Engineer: The target is a STAS domain-containing protein from Neisseriaceae, with this sequence: MHSECRDETVYLSGEVTVATVTAPLFHAYCQQLGYLKNSPAPAIDFSGVSQADSVCISLMATAKRSRPEAAWVFRGLPAGVAALAELYEVGGWITS

The starting binder is this nanobody: EVQLVESGGGLVQAGGSLRLSCVASGIDSNLEHAAWYRQPPGNERDWVATIKGEKLFYADSVKGRFTVSRDNAKNTLYLQMNSLEPEDTATYYCWDHKDRIWGQGTLVTVSS

Structure prediction before any mutation:
């Protein structure tokens, strides 16, 4: 997993799976969420993700818990993750 | 087109109170998910308070002193500011999530 923060958005790329999201990479992701603290509509963009699993749901949940008041935007999710979001009854988090 | 107009800013002594208003206008405008932000002179814009449906959220620095509310009949967001401190001096902005727009801001100056 690679993560980059620009323009009020955290961009994710590469393989974003339980096997690839290590503790250091998760920590770096959380630090990048901190750069969004003053954005009313912070975003996570998954369009650069080549492989994904349920850890993407955990990354979105982490973002929402850090700022429950914010109007989070989650975009560019692979169809498999979008289907998991519906299964977990959190499909309403995803921006089409 | 939706527009947000803030009002109620002004000069007030420390310990005083002000009530800010943000009127939303336009077709299908609402303030179901809306917020107050403030920009102190020479600093970044900071979050103050949010209303999200029936839920209210406050920054720690204003909790217990500020109250956010909404009047759906008037399509207006309010910020009641009590026990004002010089550190509350800022331009206050209204944000509407549905239309992703900012108001023009209203200046609040708190003198010691």
């Amino acid at each position: 997993m690679h993560s980059e923060c620009r323009d009020e958005t955290v961009y994710l790329s590469g393989e974003v799976t339980v096997a690839t999201v290590t503790a250091p990479l998760f920590h770096a992701y959380c630090q990048q969420l901190g750069y969004l603290k003053n954005s009313p509509a912070p975003a996570i963009d998954f369009s650069g993700v080549s492989q994904a699993d349920s850890v993407c749901i955990s990354l979105m949940a982490t973002a929402k818990r850090s700022r429950p008041e914010a109007a989070w935007v989650f975009r560019g999710l692979p169809a498999g993750v979008a289907a998991l979001a519906e299964l977990y009854e959190v499909g309403g988090w995803i921006t089409s | 087109e939706v527009q947000l107009v803030e009002s109620g800013g002004g000069l007030v002594q420390a310990g005083g109170s002000l009530r800010l208003s943000c009127v939303a206008s336009g077709i299908d405008s609402n303030l179901e998910h809306a917020a107050w932000y403030r920009q102190p002179p020479g600093n970044e814009r900071d979050w103050v308070a949010t209303i999200k449906g029936e839920k209210l959220f406050y920054a720690d620095s204003v909790k217990g002193r500020f109250t956010v509310s909404r009047d759906n009949a008037k399509n207006t967001l309010y910020l009641q500011m009590n026990s004002l401190e010089p550190e509350d001096t800022a331009t206050y902005y209204c944000w509407d999530h549905k239309d992703r727009i900012w108001g023009q801001g209203t200046l609040v100056t708190v003198s010691s």

Analyst: All structures and binding effects here are computed predictions, not laboratory measurements.

Engineer: Numbering sequentially along each chain, does p.Phe57Trp make the nanobody a weaker binder?

Analyst: Not weaker; it is predicted to be stronger, and becomes the current lead. In CDR2, tryptophan rests against the target's Pro68 and Glu69 as phenylalanine does, and its larger ring may cover that loop more fully. Elsewhere, binder Trp47 gains a backbone hydrogen bond to target Asn38, while binder Lys52 loses its bond to the Pro68 backbone.

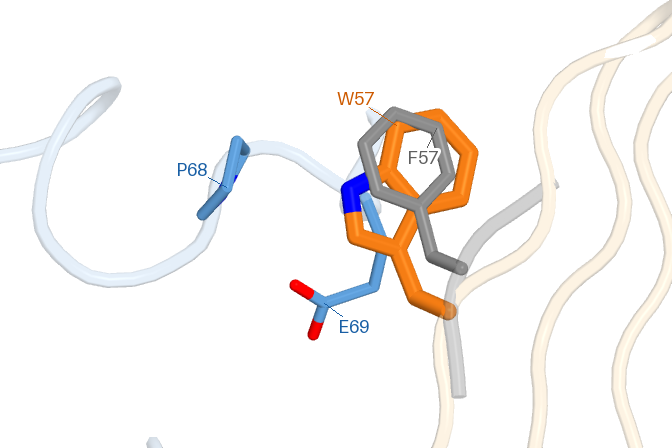
The p.Phe57Trp replacement, with the old side chain gray, the new one orange, and target Pro68 and Glu69 blue. These views use one predicted model apiece and draw its polar contacts as dashes; the discussion ignores those that don't recur across predictions.

Engineer: Will the target be bound less tightly after p.His33Asp, p.Trp57Pro and p.Arg100Val?

Analyst: Yes, far less tightly in the prediction, with no reliable placement of the binder. In the lead, CDR1 His33 hydrogen-bonds to the backbone of target Glu69 and touches target Ala71, while CDR3 Arg100 grazes target Ala41 and Val73. An acid near Glu69 or the loss of the binder's Trp57 ring could each be costly, but the effects cannot be separated.

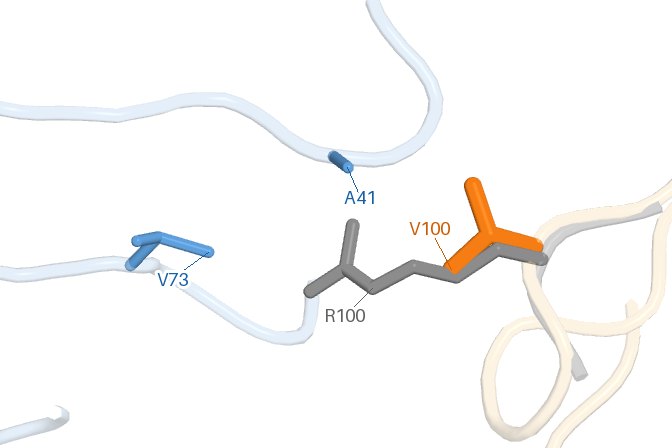
The p.Arg100Val replacement, overlaid on the earlier design's pose, with target Ala41 and Val73.

Engineer: Is the mutant with p.Ser29Phe a worse binder than the current lead?

Analyst: No, it is expected to bind about the same. Neither serine nor phenylalanine keeps in contact with the target from this CDR1 position, so the added ring apparently has nothing to engage. Serine stays.

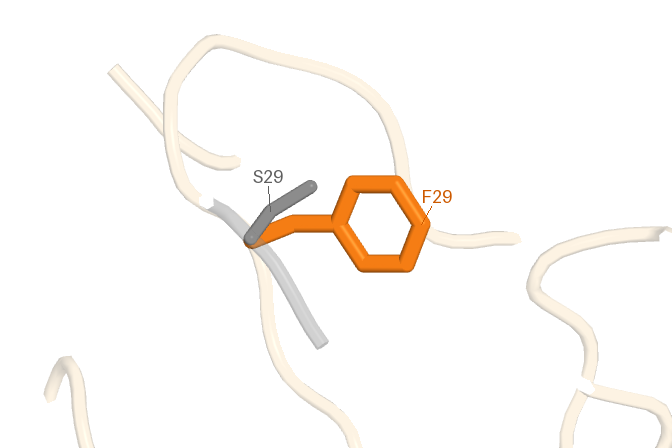
The p.Ser29Phe replacement, with no target residue close enough to draw.

Engineer: Does p.Lys98Arg help or hurt?

Analyst: Neither, as modelled. The replacement preserves a positive charge in CDR3, and neither side chain makes lasting contact with the target. The lead is unchanged.

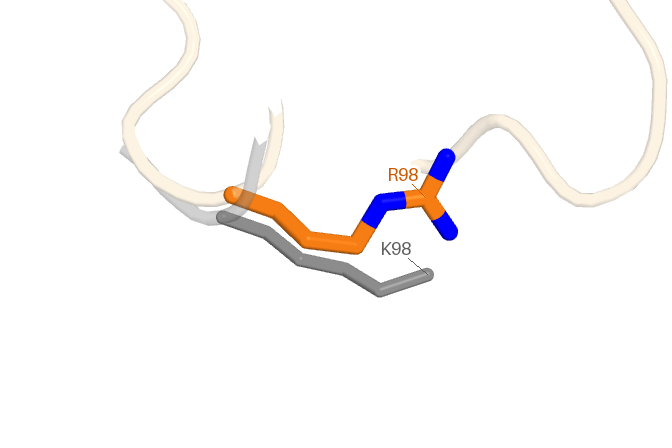
The p.Lys98Arg replacement, with no target residue within drawing range.

Engineer: Do p.Trp95Met and p.Arg100Lys give better affinity than the current lead has?

Analyst: No, far poorer predicted affinity, and no convincing complex. The lead's Trp95, in CDR3, lies against target Pro40, whereas its Arg100 is peripheral. A flat aromatic face suits a proline ring, and flexible methionine may be a poor substitute, though this pair alone cannot establish that.

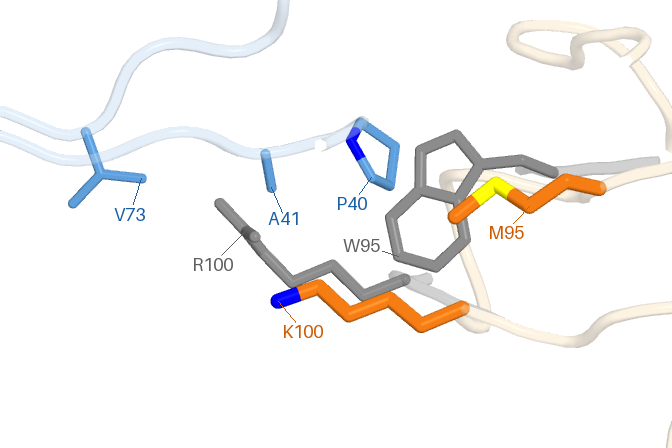
The p.Trp95Met and p.Arg100Lys replacements, with target Pro40, Ala41 and Val73.

Engineer: Do p.Thr50Arg, p.His97Tyr and p.Arg100Ile make it a weaker binder?

Analyst: Yes, a much weaker one by prediction, with no dependable binding position. In the lead, CDR2 Thr50 sits against target Glu69, and CDR3 His97 against target Ala71. Arginine might seem a natural partner for glutamate, but both it and tyrosine add bulk where the surfaces already meet. Crowding is plausible, although no single replacement can be blamed.

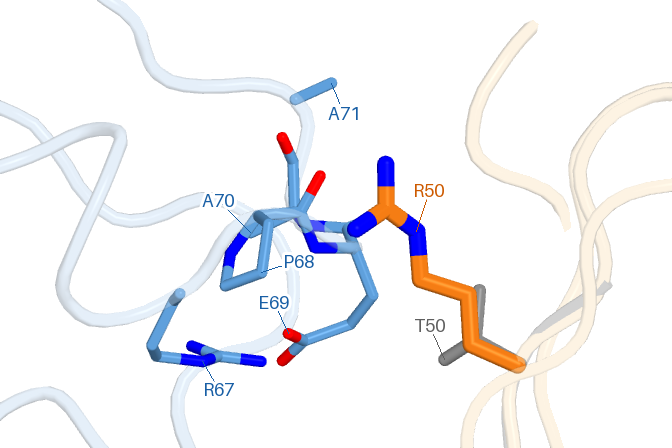
The p.Thr50Arg replacement, overlaid on the earlier design's pose, with target Arg67 through Ala71.

Engineer: Is binding worse than the current lead's after p.Trp57Leu, p.His97Tyr and p.Arg100Ser?

Analyst: Yes, modelled binding is far worse, and the binder's placement is uncertain. This mutant removes the ring over target Pro68 and Glu69, enlarges the one beside target Ala71, and shortens the side chain near target Ala41 and Val73. Any of these could contribute.

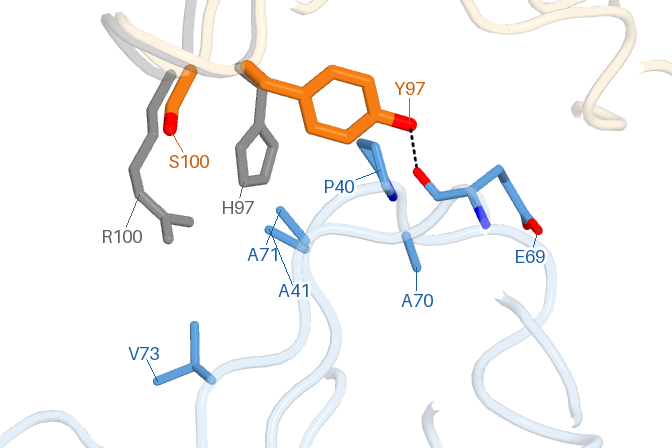
The p.His97Tyr and p.Arg100Ser replacements, with target residues including Pro40, Ala41, Ala71 and Val73.

Engineer: Does combining p.Trp95Phe with p.His97Tyr help or hurt?

Analyst: It hurts predicted binding badly, leaving no trustworthy arrangement of the pair. Both CDR3 positions remain aromatic, so simply offering rings to target Pro40 and Ala71 seems insufficient. Size and shape probably matter at one or both.

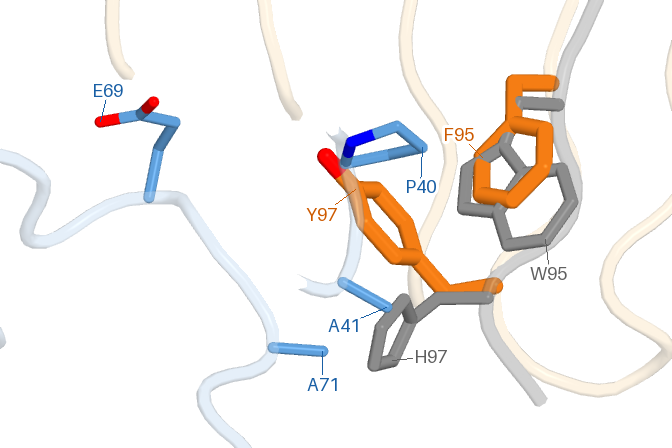
The p.His97Tyr and p.Trp95Phe replacements, with target Pro40, Ala41, Glu69 and Ala71.

Engineer: Does p.Arg100Lys alone give better affinity than the current lead has?

Analyst: No, about equal computed affinity, so arginine stays. Lysine keeps the charge and gives up the faint contact with target Ala41 and Val73 at no evident cost. That points to p.Trp95Met as the likely problem in their earlier pairing.

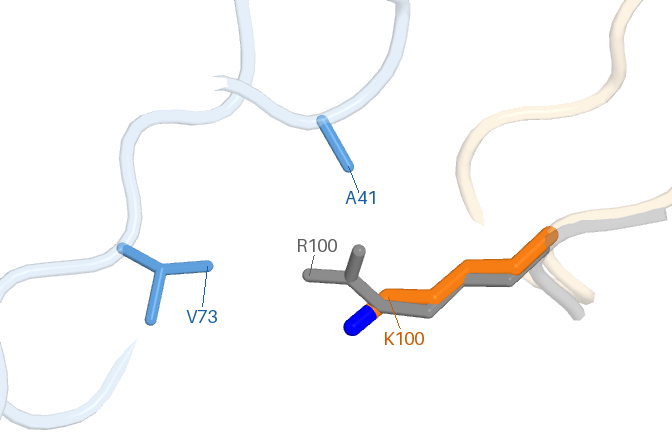
The p.Arg100Lys replacement, with target Ala41 and Val73.

Engineer: Do p.Thr50Ile and p.Arg100Gly weaken the binder?

Analyst: Yes, it is predicted to be far weaker and cannot be placed with confidence. Isoleucine puts a larger, wholly nonpolar group where threonine meets the charged target Glu69. Glycine removes a glancing contact and may loosen CDR3. Either explanation is possible.

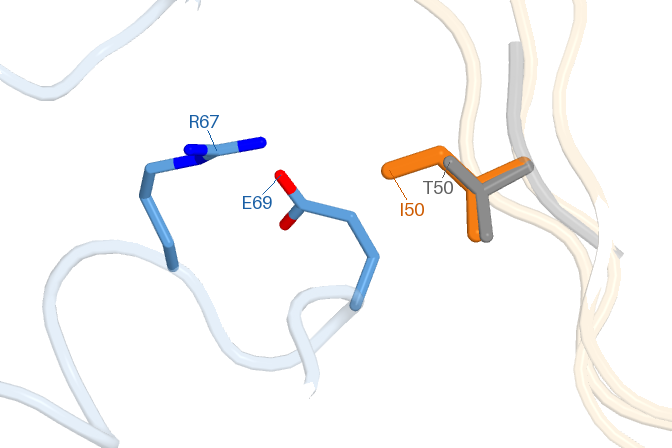
The p.Thr50Ile replacement, overlaid on the earlier design's pose, with target Arg67 and Glu69.

Engineer: Will the target be bound less tightly after p.Trp57Leu by itself?

Analyst: Yes, far less tightly as modelled, with no credible complex. Phenylalanine and tryptophan both lie against target Pro68 and Glu69. Leucine is also hydrophobic, but branched, which suggests that this part of the loop needs a flat aromatic surface.

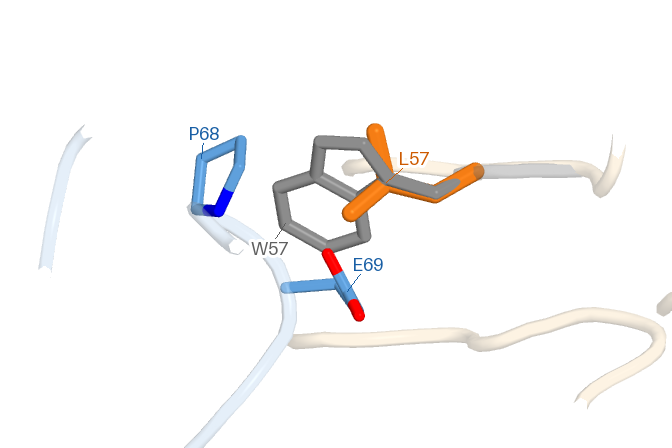
The p.Trp57Leu replacement, overlaid on the earlier design's pose, with target Pro68 and Glu69.

Engineer: Is the mutant with p.Thr50Ser, p.His97Pro and p.Arg100Ser a worse binder than the current lead?

Analyst: Yes, it is expected to bind far worse, and its position on the target is unresolved. All three side chains shrink, potentially reducing contact with target Glu69, Ala71, Ala41 and Val73. Proline could also distort the CDR3 backbone, but the individual effects are unknown.

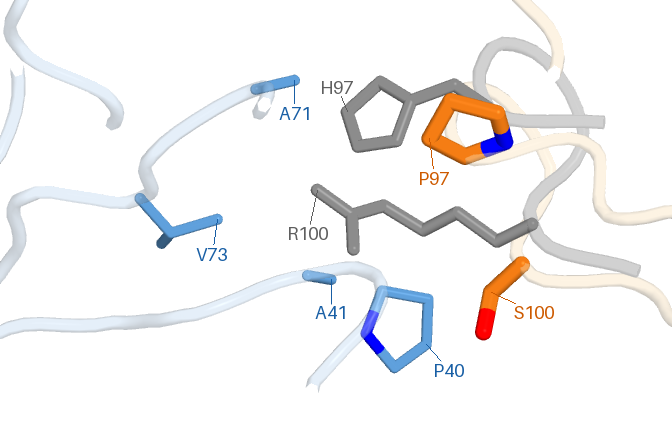
The p.His97Pro and p.Arg100Ser replacements, overlaid on the earlier design's pose, with target Pro40, Ala41, Ala71 and Val73.

Engineer: Does p.Trp57Phe together with p.Arg100His help or hurt?

Analyst: It helps predicted binding, and this mutant becomes the current lead. Binder Phe57 still covers target Pro68 and Glu69, while His100 only brushes target Ala41. Binder Lys52 regains its hydrogen bond to the Pro68 backbone, though it also nears the like charge of target Lys64. Target Asn38 now bonds to binder Glu44 instead of the binder's Trp47 backbone. Since position 57 reverts, His100 is the only difference from the start, so it appears useful here, perhaps indirectly.

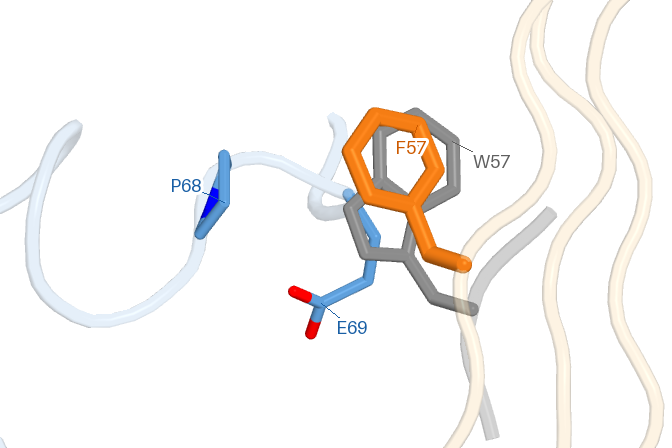
The p.Trp57Phe replacement, with target Pro68 and Glu69.

Engineer: Does p.Thr50Glu give better affinity than this lead has?

Analyst: No, far poorer computed affinity, without a reliable bound arrangement. The binder's small, neutral threonine touches target Glu69. Glutamate would bring extra length and a second negative charge there, so crowding and repulsion are both reasonable explanations.

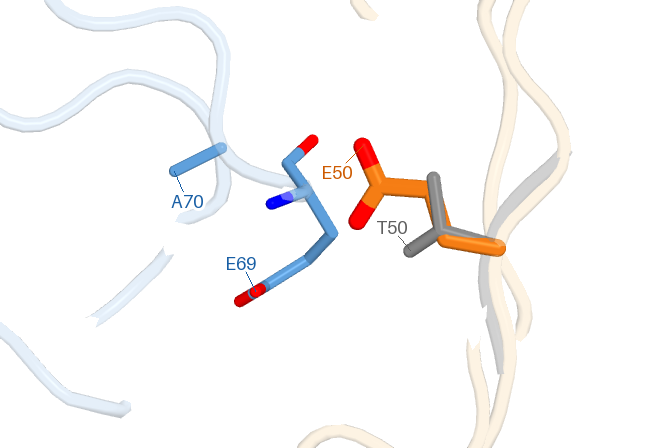
The p.Thr50Glu replacement, overlaid on the earlier design's pose, with target Glu69 and Ala70.

Engineer: Do p.Asp28Ile and p.His97Tyr make it a weaker binder?

Analyst: Yes, much weaker in the prediction, which finds no convincing fit. The lead's Asp28, in CDR1, has no persistent target contact, whereas its His97 meets target Ala71. Every mutant so far with Tyr97 fares very poorly, suggesting that tyrosine is too bulky there, although it always comes with other replacements.

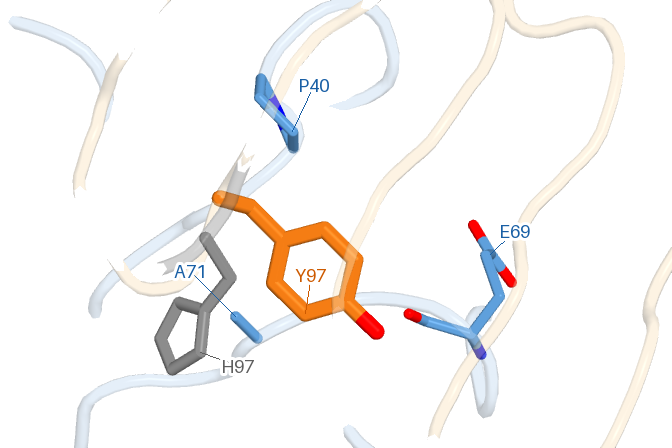
The p.His97Tyr replacement, overlaid on the earlier design's pose, with target Pro40, Glu69 and Ala71.

Engineer: Will the target be bound less tightly after p.Leu31Phe?

Analyst: No, more tightly as modelled, making this the current lead. Neither leucine nor phenylalanine at this CDR1 position consistently touches the target, so the contacts do not explain the gain. The ring might support the binder's own loops, but that is conjecture.

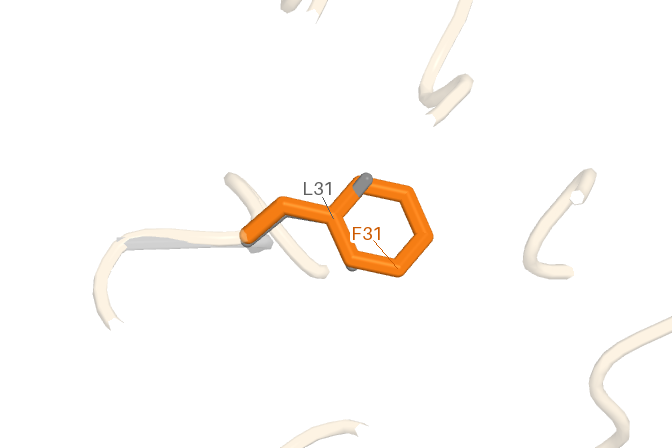
The p.Leu31Phe replacement, with no target residue near enough to show.

Engineer: Is it a worse binder than the current lead after p.Lys52Leu and p.His100Lys?

Analyst: Yes, predicted binding is far worse, with no dependable placement. In this lead, CDR2 Lys52 hydrogen-bonds to the backbone of target Pro68 and Ala70 and leans on target Glu69. Leucine's side chain cannot make those bonds. Binder His100 only skims target Ala41, and lysine is tolerated there in an earlier mutant, so losing Lys52 is the likelier cause.

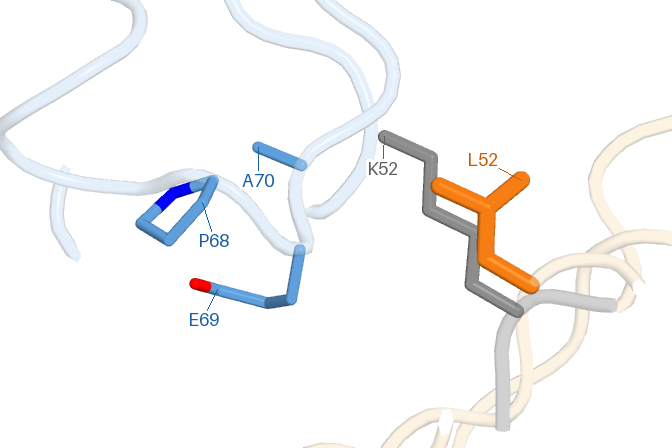
The p.Lys52Leu replacement, with target Pro68, Glu69 and Ala70.

Engineer: Does p.Asp99Asn help or hurt?

Analyst: It hurts computed binding, so aspartate stays. The replacement removes a negative charge from CDR3 with little change in shape. Neither residue holds a contact with the target, so the interface offers no direct explanation. Aspartate may help organize its own loop.

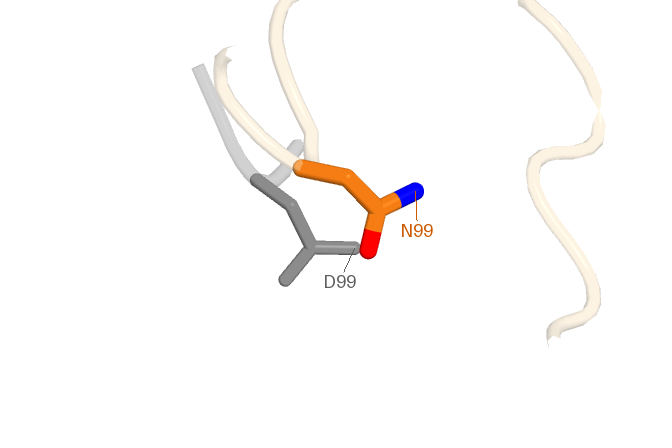
The p.Asp99Asn replacement, with no target residue close enough to draw.

Engineer: Do p.Asp28Pro, p.His97Ala and p.His100Arg give better affinity than the current lead has?

Analyst: Yes, better predicted affinity, and all three are carried forward. Binder Ala97 gives up histidine's contact with target Ala71, while binder Trp95 now reaches target Ala41 and Ala71 as well as Pro40. The smaller neighbor may let the tryptophan settle closer. Binder Pro28, like the aspartate, makes no stable target contact, and position 100 trades a light touch on target Ala41 for one on Val73. No single replacement can take the credit.

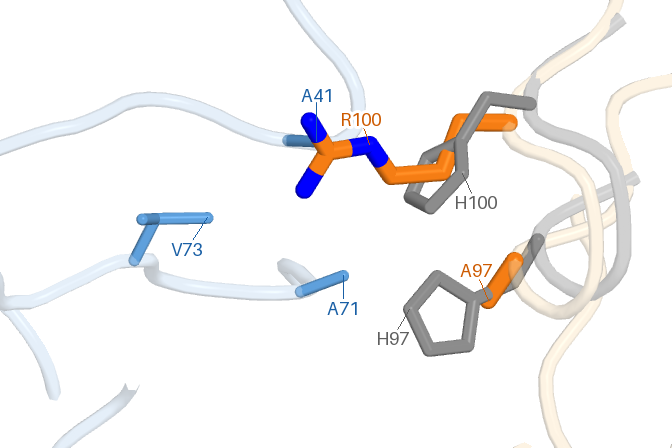
The p.His97Ala and p.His100Arg replacements, with target Ala41, Ala71 and Val73.

Engineer: Which design is best overall?

Analyst: That last mutant, which differs from the start by p.Asp28Pro, p.Leu31Phe and p.His97Ala. It is predicted to bind far better than the starting nanobody, with moderate confidence in the modelled interface. Its sequence is: EVQLVESGGGLVQAGGSLRLSCVASGIPSNFEHAAWYRQPPGNERDWVATIKGEKLFYADSVKGRFTVSRDNAKNTLYLQMNSLEPEDTATYYCWDAKDRIWGQGTLVTVSS

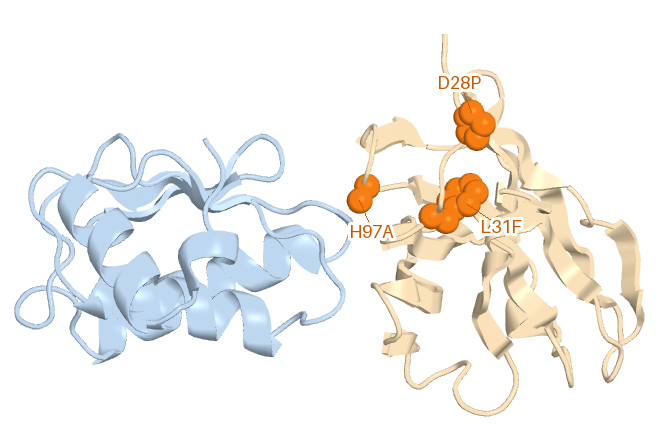
The whole final complex, with the target pale blue, the binder pale orange, and side chains that differ from the start as orange spheres.

Engineer: What does this target want from a binder?

Analyst: The predictions favor a grip on two target loops. For the loop from Arg67 to Ala71, they favor an aromatic ring at binder position 57 and small, neutral Thr50 beside target Glu69, with binder His33 and Lys52 hydrogen-bonding to the loop's backbone. The binder's framework adds Trp47 against Glu69 and a hydrogen bond from Tyr37 to Arg67.

For the target loop from Asn38 to Ala41, they favor aromatic surfaces around Pro40, supplied by binder Tyr37, Trp95 and Trp102, plus a hydrogen bond from binder Glu44 to Asn38. The framework residues are never varied, so their roles rest on modelled contacts alone. Alanine at binder position 97 accompanies broader contact by Trp95. Outside direct contact, binder Phe31 and Asp99 are favored, while the peripheral position 100 accepts arginine, lysine or histidine.

The binder replacements most clearly disfavored are leucine at 57 and glutamate at 50, followed by asparagine at 99. On evidence from combined replacements only, the predictions also argue against tyrosine or proline at 97, smaller side chains at 95, other changes at 50, and removing the hydrogen-bonding side chains at 33 and 52.